The target was a bacterial tRNA (cytidine(34)-2'-O)-methyltransferase.

Target sequence: MSMRIVLIHPDIPQNTGNIARLCVATNCELHLVRPLGFSITDKHLKRAGLDYWKYLKLFIYDSLEEFVSNLNGNFYFFSSRGQRVYTSIRYEKNDWLIFGSETKGFPEIIYQKFPDKIFTIPMFGPVRCLNLANSVAIVVYEGIRQMEKF

Starting minibinder sequence: MRRTLVLEARDARGNLRAEMKYRLEGRTPEEVLALYREILGHAFDQAPGLVTVRLRFQGSDEAEEIRVDADSEAEREAAYREALEIWRRLRRRR

Co-folded model of the target and the binder:
């Protein structure tokens, strides 16, 4: 059960490190789309990932254009601007689960080019968004729940 | 016509430590070298001992290889520059 977790232009190394740990724990790939708000050799990134980096399947794309040109199969973007809830997706092996920048969200071209692929995690309290790592964990484990049927 | 390169770094056991896809065109040698220092530097930091670096066009099975003792700073530096020379050769192909 391998899914592909994509971070477009992530800004905060600790979040990416925590997500890397999640990817190792769930046997998912981590895909990073440059530019990043940190160097991939960043001390805070390494500390957050600790001993998990040696198991990580890491893929890097030089630009959004490069990433999009490699995109195929089932893919879903997660944003508070989505009209459909993330649980409405039928998750499958090799699906692309795509998340935006902590500070900037997705570039506007994503909403223009893929309006039918935008999904949301609903909020029930006074907070408009979740930490990126929490959002990824929620979506990944919904996909795992469906595929492992628990 | 856009040509995409794939840079791969694998440890001594064959485990993929990093892979990057990037355009061949539109970059200076200085930019490419900086990119290699960042990406391969990360891979070398995470994989002691022998690391195999491969550069190829996306969709091709033909790759140029560099074998690197990741524990040697001299060999790491040589690897970045050798990867740059491979990039220069690949850029000249038409």
């Amino acid at each position: 059960m391998s899914m592909r977790i994509v971070l477009i232009h992530p800004d905060i190394p600790q979040n990416t490190g925590n997500i890397a740990r999640l990817c190792v724990a769930t046997n998912c790939e981590l895909h990073l789309v440059r530019p990043l708000g940190f160097s991939i050799t960043d001390k805070h990134l390494k500390r957050a990932g600790l001993d998990y980096w040696k198991y990580l399947k890491l893929f890097i794309y030089d630009s959004l254009e490069e990433f999009v040109s490699n995109l195929n199969g089932n893919f879903y973007f997660f944003s508070s601007r989505g009209q459909r809830v993330y649980t409405s997706i039928r998750y499958e092996k090799n699906d692309w689960l795509i998340f935006g920048s902590e500070t900037k969200g997705f570039p506007e071209i994503i909403y223009q080019k893929f309006p039918d692929k935008i999904f949301t995690i609903p909020m029930f309290g006074p907070v408009r968004c979740l930490n990126l790592a929490n959002s990824v964990a929620i979506v990944v484990y919904e996909g795992i729940r469906q595929m492992e049927k628990f | 016509m856009r040509r995409t390169l794939v840079l791969e770094a694998r440890d001594a056991r064959g485990n993929l430590r990093a892979e990057m896809k990037y355009r061949l065109e539109g970059r200076t040698p200085e930019e490419v070298l900086a990119l290699y220092r960042e990406i391969l530097g990360h891979a070398f930091d995470q994989a002691p001992g022998l690391v195999t670096v491969r550069l190829r066009f996306q969709g091709s099975d033909e790759a140029e290889e560099i074998r690197v003792d990741a524990d040697s700073e001299a060999e790491r530096e040589a690897a970045y520059r050798e990867a740059l020379e491979i990039w220069r050769r690949l850029r000249r192909r038409r």

All structures and binding effects described here were predicted by computation, and none was measured.

Binder Arg17 to Tyr with Glu38 to Leu was a probable impairment of predicted binding. The substitutions removed a charge each from strand 2 and helix 1. Neither this mutant nor the starting design, which served as the baseline, could be placed reliably on the target, so no contact explained the result.

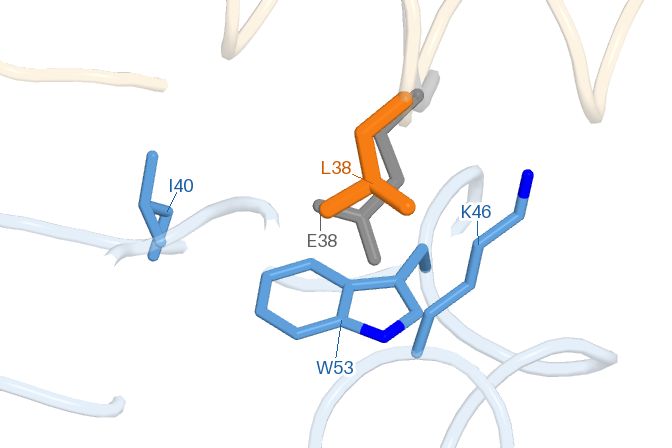
Glu38 to Leu near target Ile40, Lys46 and Trp53, with the baseline overlaid on the mutant's pose (old side chain gray, new one orange, target residues blue). Only one of the repeated predictions is pictured each time, with dashes for its possible hydrogen bonds; a bond that most other predictions lack is treated as absent in the text.

With His42 to Asn installed, the binder was predicted to be probably inferior. A smaller polar amide replaced the imidazole ring on helix 1, but the binding geometry was uncertain with either side chain. His42 was retained.

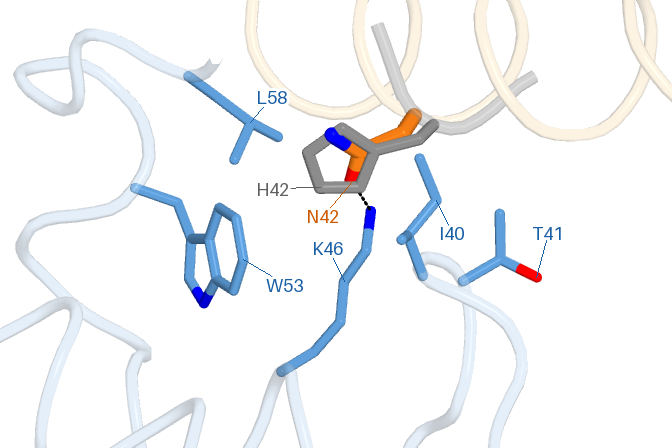
His42 to Asn, shown with target Ile40, Thr41, Lys46, Trp53 and Leu58.

Adding Thr4 to Val, Lys21 to Tyr and Glu38 to Asp to the binder was expected to weaken binding. Strand 1 lost a hydroxyl, strand 2 exchanged a charge for an aromatic ring, and an acidic side chain on helix 1 was shortened. Their effects could not be separated, and no dependable complex emerged.

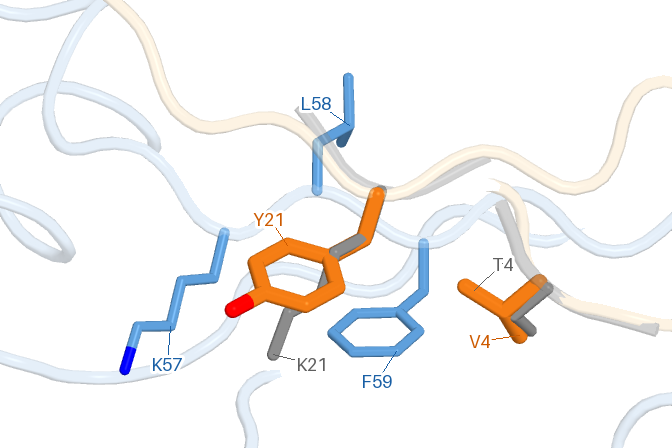
Lys21 to Tyr and Thr4 to Val near target Lys57, Leu58 and Phe59, with the baseline overlaid on the mutant's pose.

Computationally, the binder carrying Thr4 to Ile bound less favorably than the baseline. Isoleucine kept the β-branching that generally suits a strand but gave up the hydroxyl. Without a trustworthy pose, the cause remained unclear.

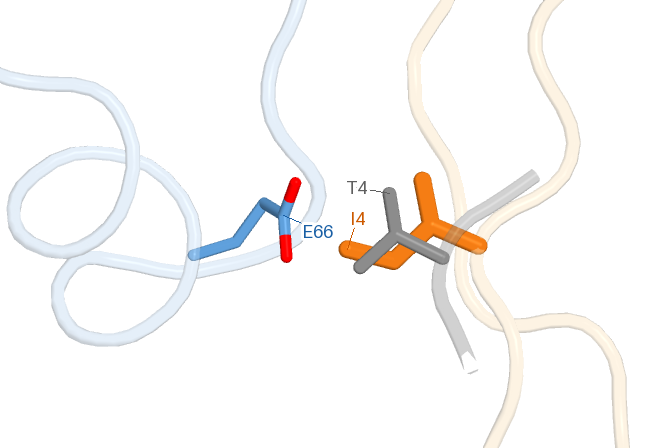
Thr4 to Ile, shown with target Glu66.

Per the model, binding after Tyr22 to Glu and Arg27 to Glu moved downward. These substitutions, in strand 2 and the following loop, made the binder more negative. Its placement on the target stayed unresolved, so no particular repulsion could be identified.

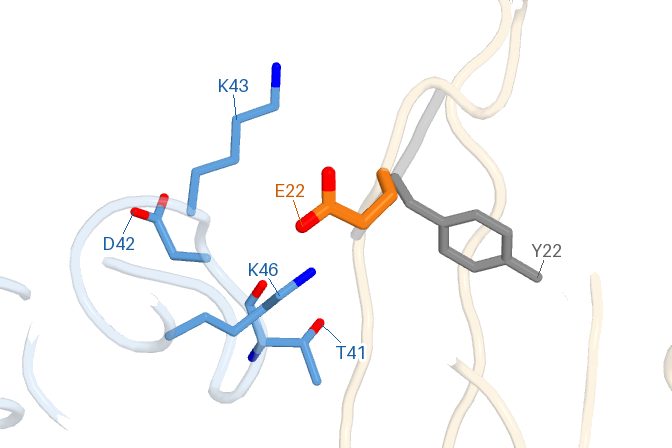
Tyr22 to Glu near target Thr41, Asp42, Lys43 and Lys46, with the baseline overlaid on the mutant's pose.

Swapping in Thr4 to Lys, Met20 to Leu and His42 to Val gave a weaker predicted binder. The mutant gained a charge on strand 1 and branched aliphatic side chains on strand 2 and helix 1. There were no reliable contacts from which to assign the loss.

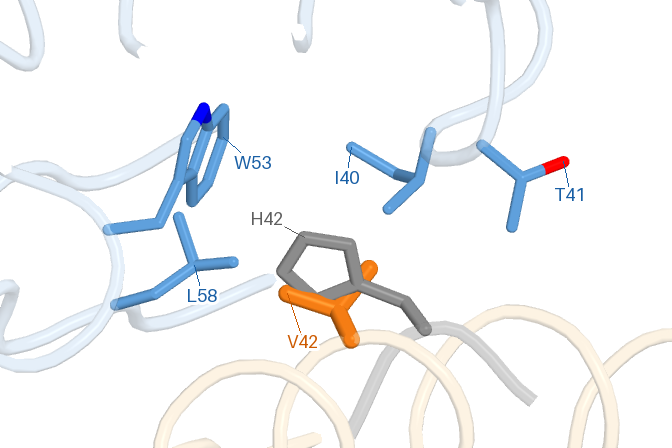
His42 to Val, shown with target Ile40, Thr41, Trp53 and Leu58.

Arg17 to Tyr, Arg27 to Lys and Leu35 to Gln together amounted to a predicted impairment. The binder's loop kept its positive charge, strand 2 lost one, and helix 1 became more polar. Both mutants containing Tyr17 had now fared worse, but neither isolated it or adopted a well-defined pose.

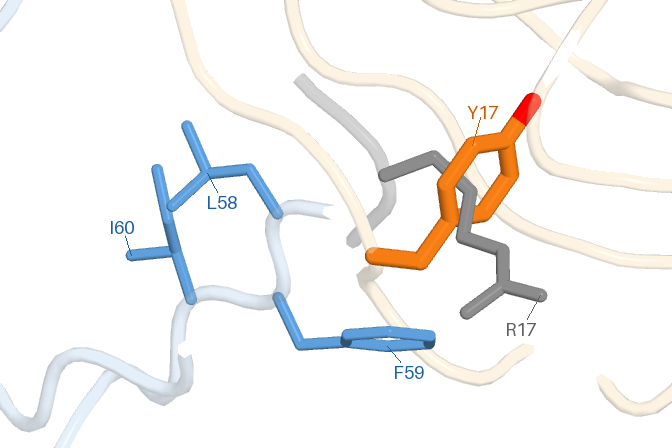
Arg17 to Tyr near target Leu58, Phe59 and Ile60, with the baseline overlaid on the mutant's pose.

With Glu19 to Ile installed, the binder proved inferior in the prediction. Although isoleucine generally favors β structure, placing it here on strand 2 did not settle the binder on the target. The starting design remained the baseline.

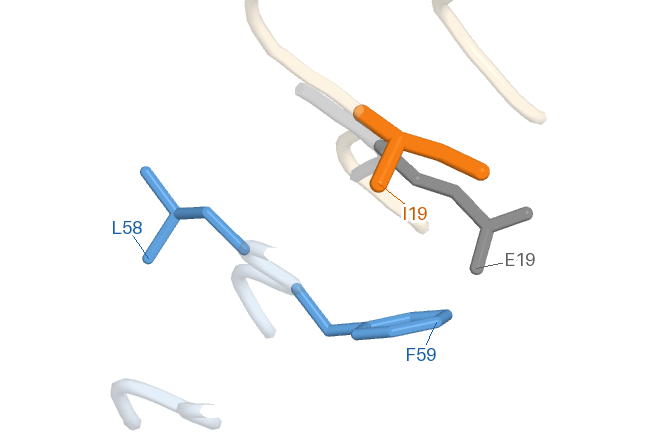
Glu19 to Ile, shown with target Leu58 and Phe59.

Introducing Glu19 to Val, Glu38 to Trp and Gln58 to Tyr was expected to make binding weaker. More hydrophobic side chains replaced polar ones on strand 2, helix 1 and a loop of the binder. The added nonpolar surface yielded no credible pose, leaving the decline unexplained.

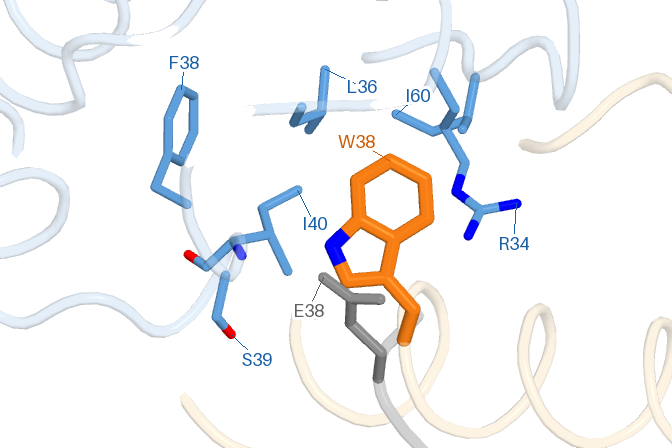
Glu38 to Trp, shown with target Arg34, Leu36, Phe38, Ser39, Ile40 and Ile60.

Computationally, the binder carrying Ala18 to Val bound far more favorably than the baseline. The complex was now well defined, with Val18 on strand 2 packed against target Leu58 and Ile60. Nearby, binder Arg17 and Lys21 formed backbone hydrogen bonds along the same target strand. Valine's two extra methyl groups probably filled this hydrophobic patch better, and its preference for β structure may have steadied the pairing. This mutant became the baseline.

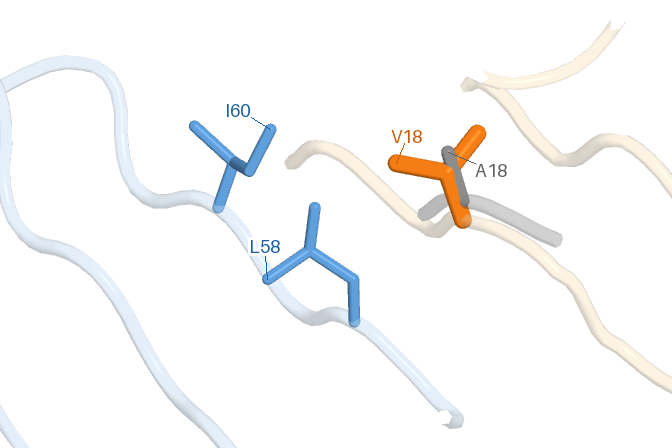
Ala18 to Val, shown with target Leu58 and Ile60.

In the model, binding after Arg17 to Glu, Lys21 to Glu and Leu35 to Pro moved sharply downward. In the baseline, binder Arg17 hydrogen-bonded to the backbones of target Lys54 and Leu58, binder Lys21 lay against target Tyr61, Glu66 and Asn70, and binder Leu35 grazed target Arg34. The mutant could no longer be placed reliably. Repulsion between binder Glu21 and target Glu66, or a proline kink in helix 1, could have contributed, but neither was tested alone.

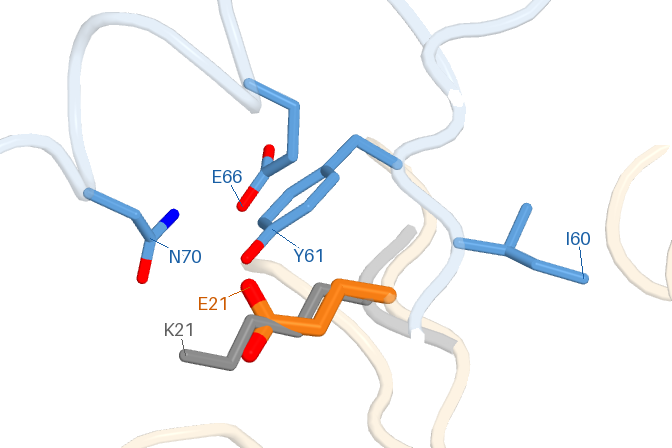
Lys21 to Glu near target Ile60, Tyr61, Glu66 and Asn70, with the mutant overlaid on the baseline's pose.

Swapping in Lys21 to Thr and Ile39 to Asn left the binder weaker in the prediction. Binder Thr21 kept the backbone bonds to target Ile60 and Asp62 and the packing against Tyr61, but lost lysine's contacts with target Glu66 and Asn70, including a hydrogen bond to the latter. On helix 1, Asn39 still met target Ile40 but no longer Ile60. Binder Thr4, Arg17 and Val18 also lost contacts, suggesting that the shorter or more polar replacements loosened the wider interface.

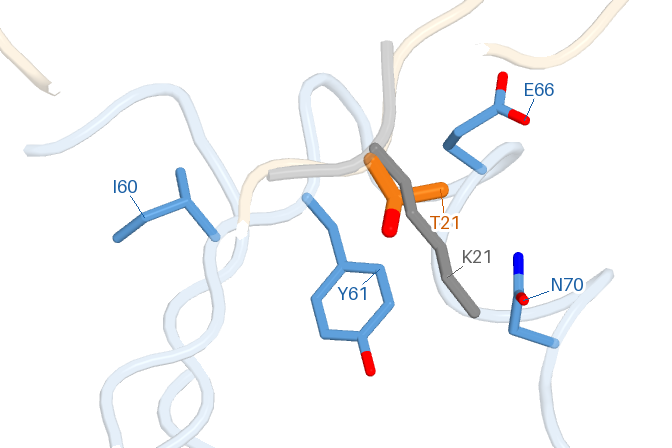
Lys21 to Thr, shown with target Ile60, Tyr61, Glu66 and Asn70.

Arg17 to Pro was a large predicted impairment. Binder Arg17 had hydrogen-bonded to the main chain at target Lys54 and Leu58, whereas the mutant had no dependable pose. Proline lacks an amide hydrogen and constrains the backbone, so it probably disrupted the pairing of strand 2 with the target.

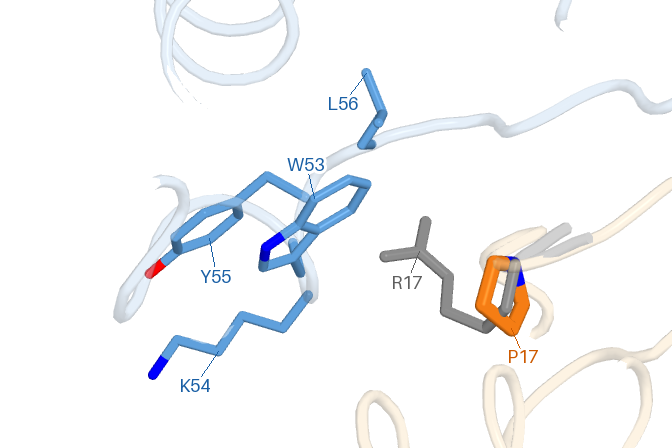
Arg17 to Pro near target Trp53, Lys54, Tyr55 and Leu56, with the mutant overlaid on the baseline's pose.

With Arg17 to Trp and His42 to Lys installed, the binder was predicted to be far inferior. Binder Trp17 rested against target Trp53 and Lys54 but lacked the hydrogen bonds of Arg17. Binder His42 had packed among target Ile40, Trp53 and Leu58 and hydrogen-bonded to the Ile40 backbone, whereas Lys42 kept only the packing against Ile40 and Trp53. Binder Val18 also parted from target Leu58, and binder Glu38 from target Ser39. A charge in this hydrophobic site, a bulky ring displacing the strand, or both may have been responsible.

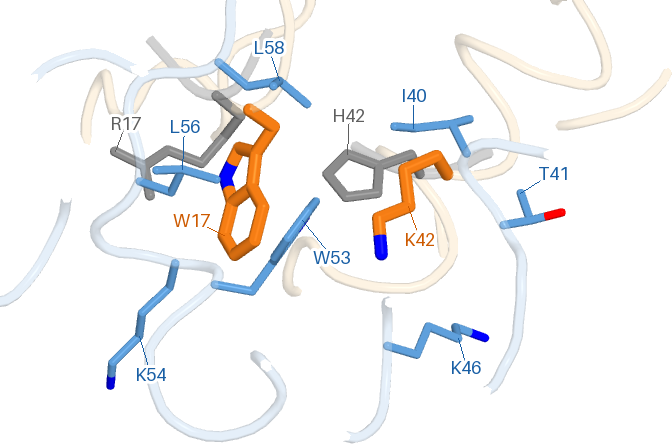
Arg17 to Trp and His42 to Lys, shown with target Ile40, Thr41, Lys46, Trp53, Lys54, Leu56 and Leu58.

Adding Tyr22 to Pro to the binder was expected to make binding much weaker. Binder Tyr22 had leaned on target Asp62, and the mutant's placement became uncertain. Beyond removing the ring, proline probably distorted strand 2 beside binder Lys21, whose backbone paired with the target. The Ala18 to Val mutant remained the baseline.

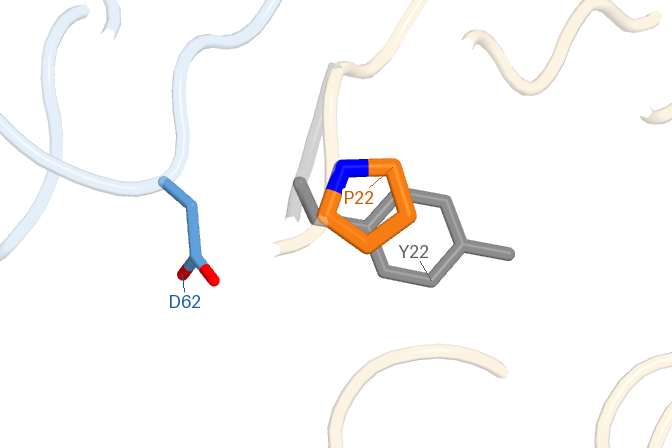
Tyr22 to Pro, shown with target Asp62.

Computationally, the binder carrying Leu16 to Phe and His42 to Tyr bound more favorably than the baseline. Binder Tyr42 lost histidine's hydrogen bond but kept the packing against target Ile40, Trp53 and Leu58. In the binder's loop, Phe16 gave up leucine's contact with target Phe59 and only brushed target Leu56 and Lys57. Binder Met20 gained contacts with target Arg34 and Asp62, while binder Arg17 lost its bond to target Lys54. The larger ring at binder position 42 may have suited its hydrophobic surroundings, although it was not tested alone. Both substitutions were carried forward.

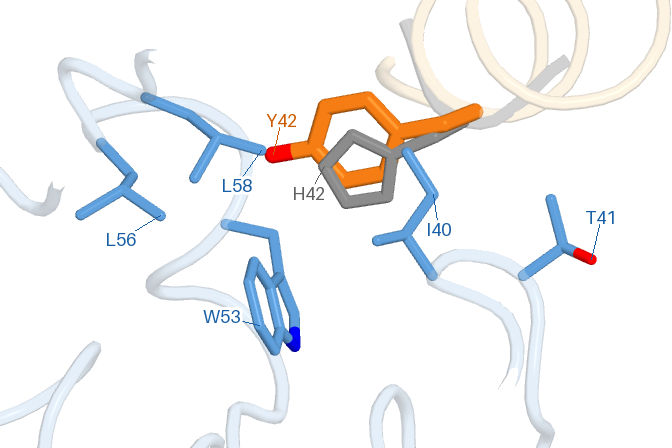
His42 to Tyr, shown with target Ile40, Thr41, Trp53, Leu56 and Leu58.

Per the model, binding after Phe16 to Leu, Arg17 to Leu and Leu35 to Asp moved upward. The restored binder Leu16 again packed against target Phe59, and binder Leu17, like the arginine it replaced, made only glancing contacts. Where Leu35 had scarcely reached target Arg34, binder Asp35 formed a salt bridge, albeit close to the like charge of target Asp62. Binder Gln46 gained packing against target Lys54, and binder Met20 lost its recently acquired contacts. The salt bridge and recovered packing plausibly outweighed the repulsion, but their shares were unresolved. This mutant became the baseline.

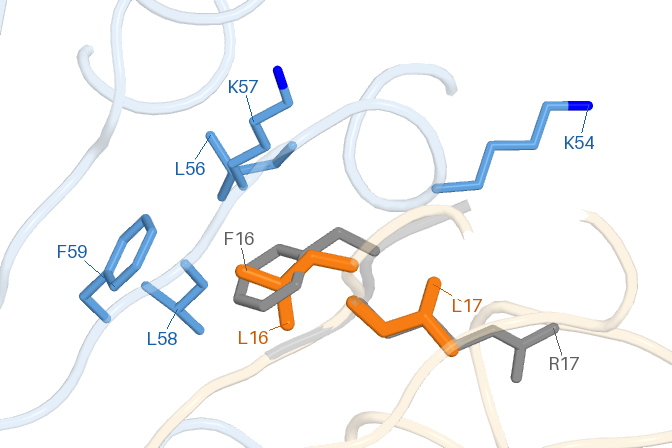
Phe16 to Leu and Arg17 to Leu, shown with target Lys54, Leu56, Lys57, Leu58 and Phe59.

Swapping in Met20 to Arg, Asp35 to Leu and Gln46 to Glu produced a far weaker predicted binder. The original side chains had engaged target Ile60, Arg34 and Lys54, respectively, and the mutant lacked a reliable pose. Leu35 had been compatible with a defined complex earlier, so the missing salt bridge seemed an incomplete explanation. Placing a charge against hydrophobic target Ile60 was a plausible further cause, though an effect of binder Glu46 could not be excluded.

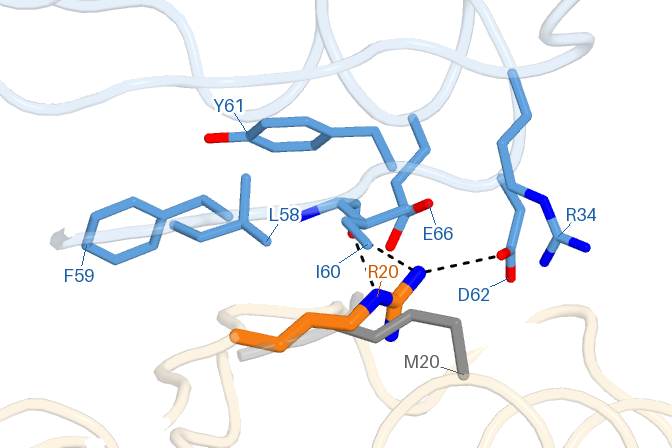
Met20 to Arg, shown with target Arg34, Leu58, Phe59, Ile60, Tyr61, Asp62 and Glu66.

The best design overall carried Arg17 to Leu, Ala18 to Val, Leu35 to Asp and His42 to Tyr. It had a confidently modelled interface and was predicted to bind far better than the starting design.

Final sequence: MRRTLVLEARDARGNLLVEMKYRLEGRTPEEVLADYREILGYAFDQAPGLVTVRLRFQGSDEAEEIRVDADSEAEREAAYREALEIWRRLRRRR

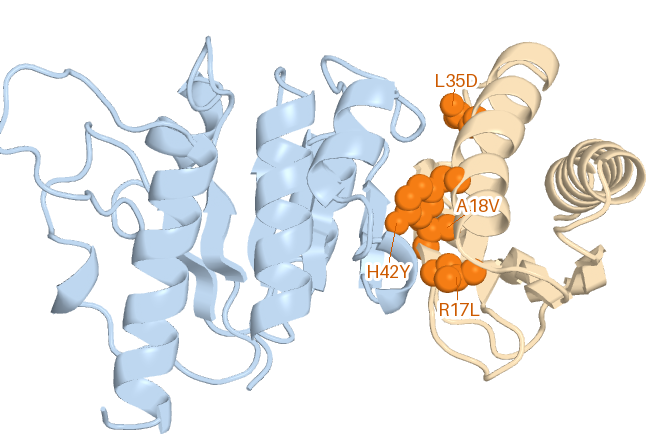
The final complex, with the target in pale blue, the binder in pale orange and side chains differing from the start as orange spheres.

The predictions favored a binder whose strand 2 paired with target Leu58 through Asp62, using the backbones of binder Glu19 and Lys21. The clearest preference was for valine at binder position 18, against target Leu58 and Ile60, the only gain traced to a single substitution. Around it, the best design placed hydrophobic Leu16, Met20 and Ile39 on target Phe59, Ile60 and Ile40, respectively, and an aromatic ring, Tyr42, among target Ile40, Trp53 and Leu58.

At the rim, the favored design matched the target's charges. Binder Asp35 and Glu38 paired with target Arg34, binder Asp45 with target Lys46, binder Arg2 and Arg23 with target Glu65, and binder Arg27 with target Asp62. Binder Thr4 hydrogen-bonded to target Glu66, and the long polar side chains of binder Lys21 and Gln58 reached target Asn70. None of these pairings was shown to improve predicted binding on its own.

The predictions strongly disfavored proline at binder positions 17 and 22, and also went against isoleucine at 4 or 19 and probably asparagine at 42. On the less direct evidence of combined substitutions, they argued against proline in helix 1, replacing binder Lys21 or Glu38, making position 39 polar, and putting positive charges at positions 20 or 42, where the target presented a hydrophobic surface.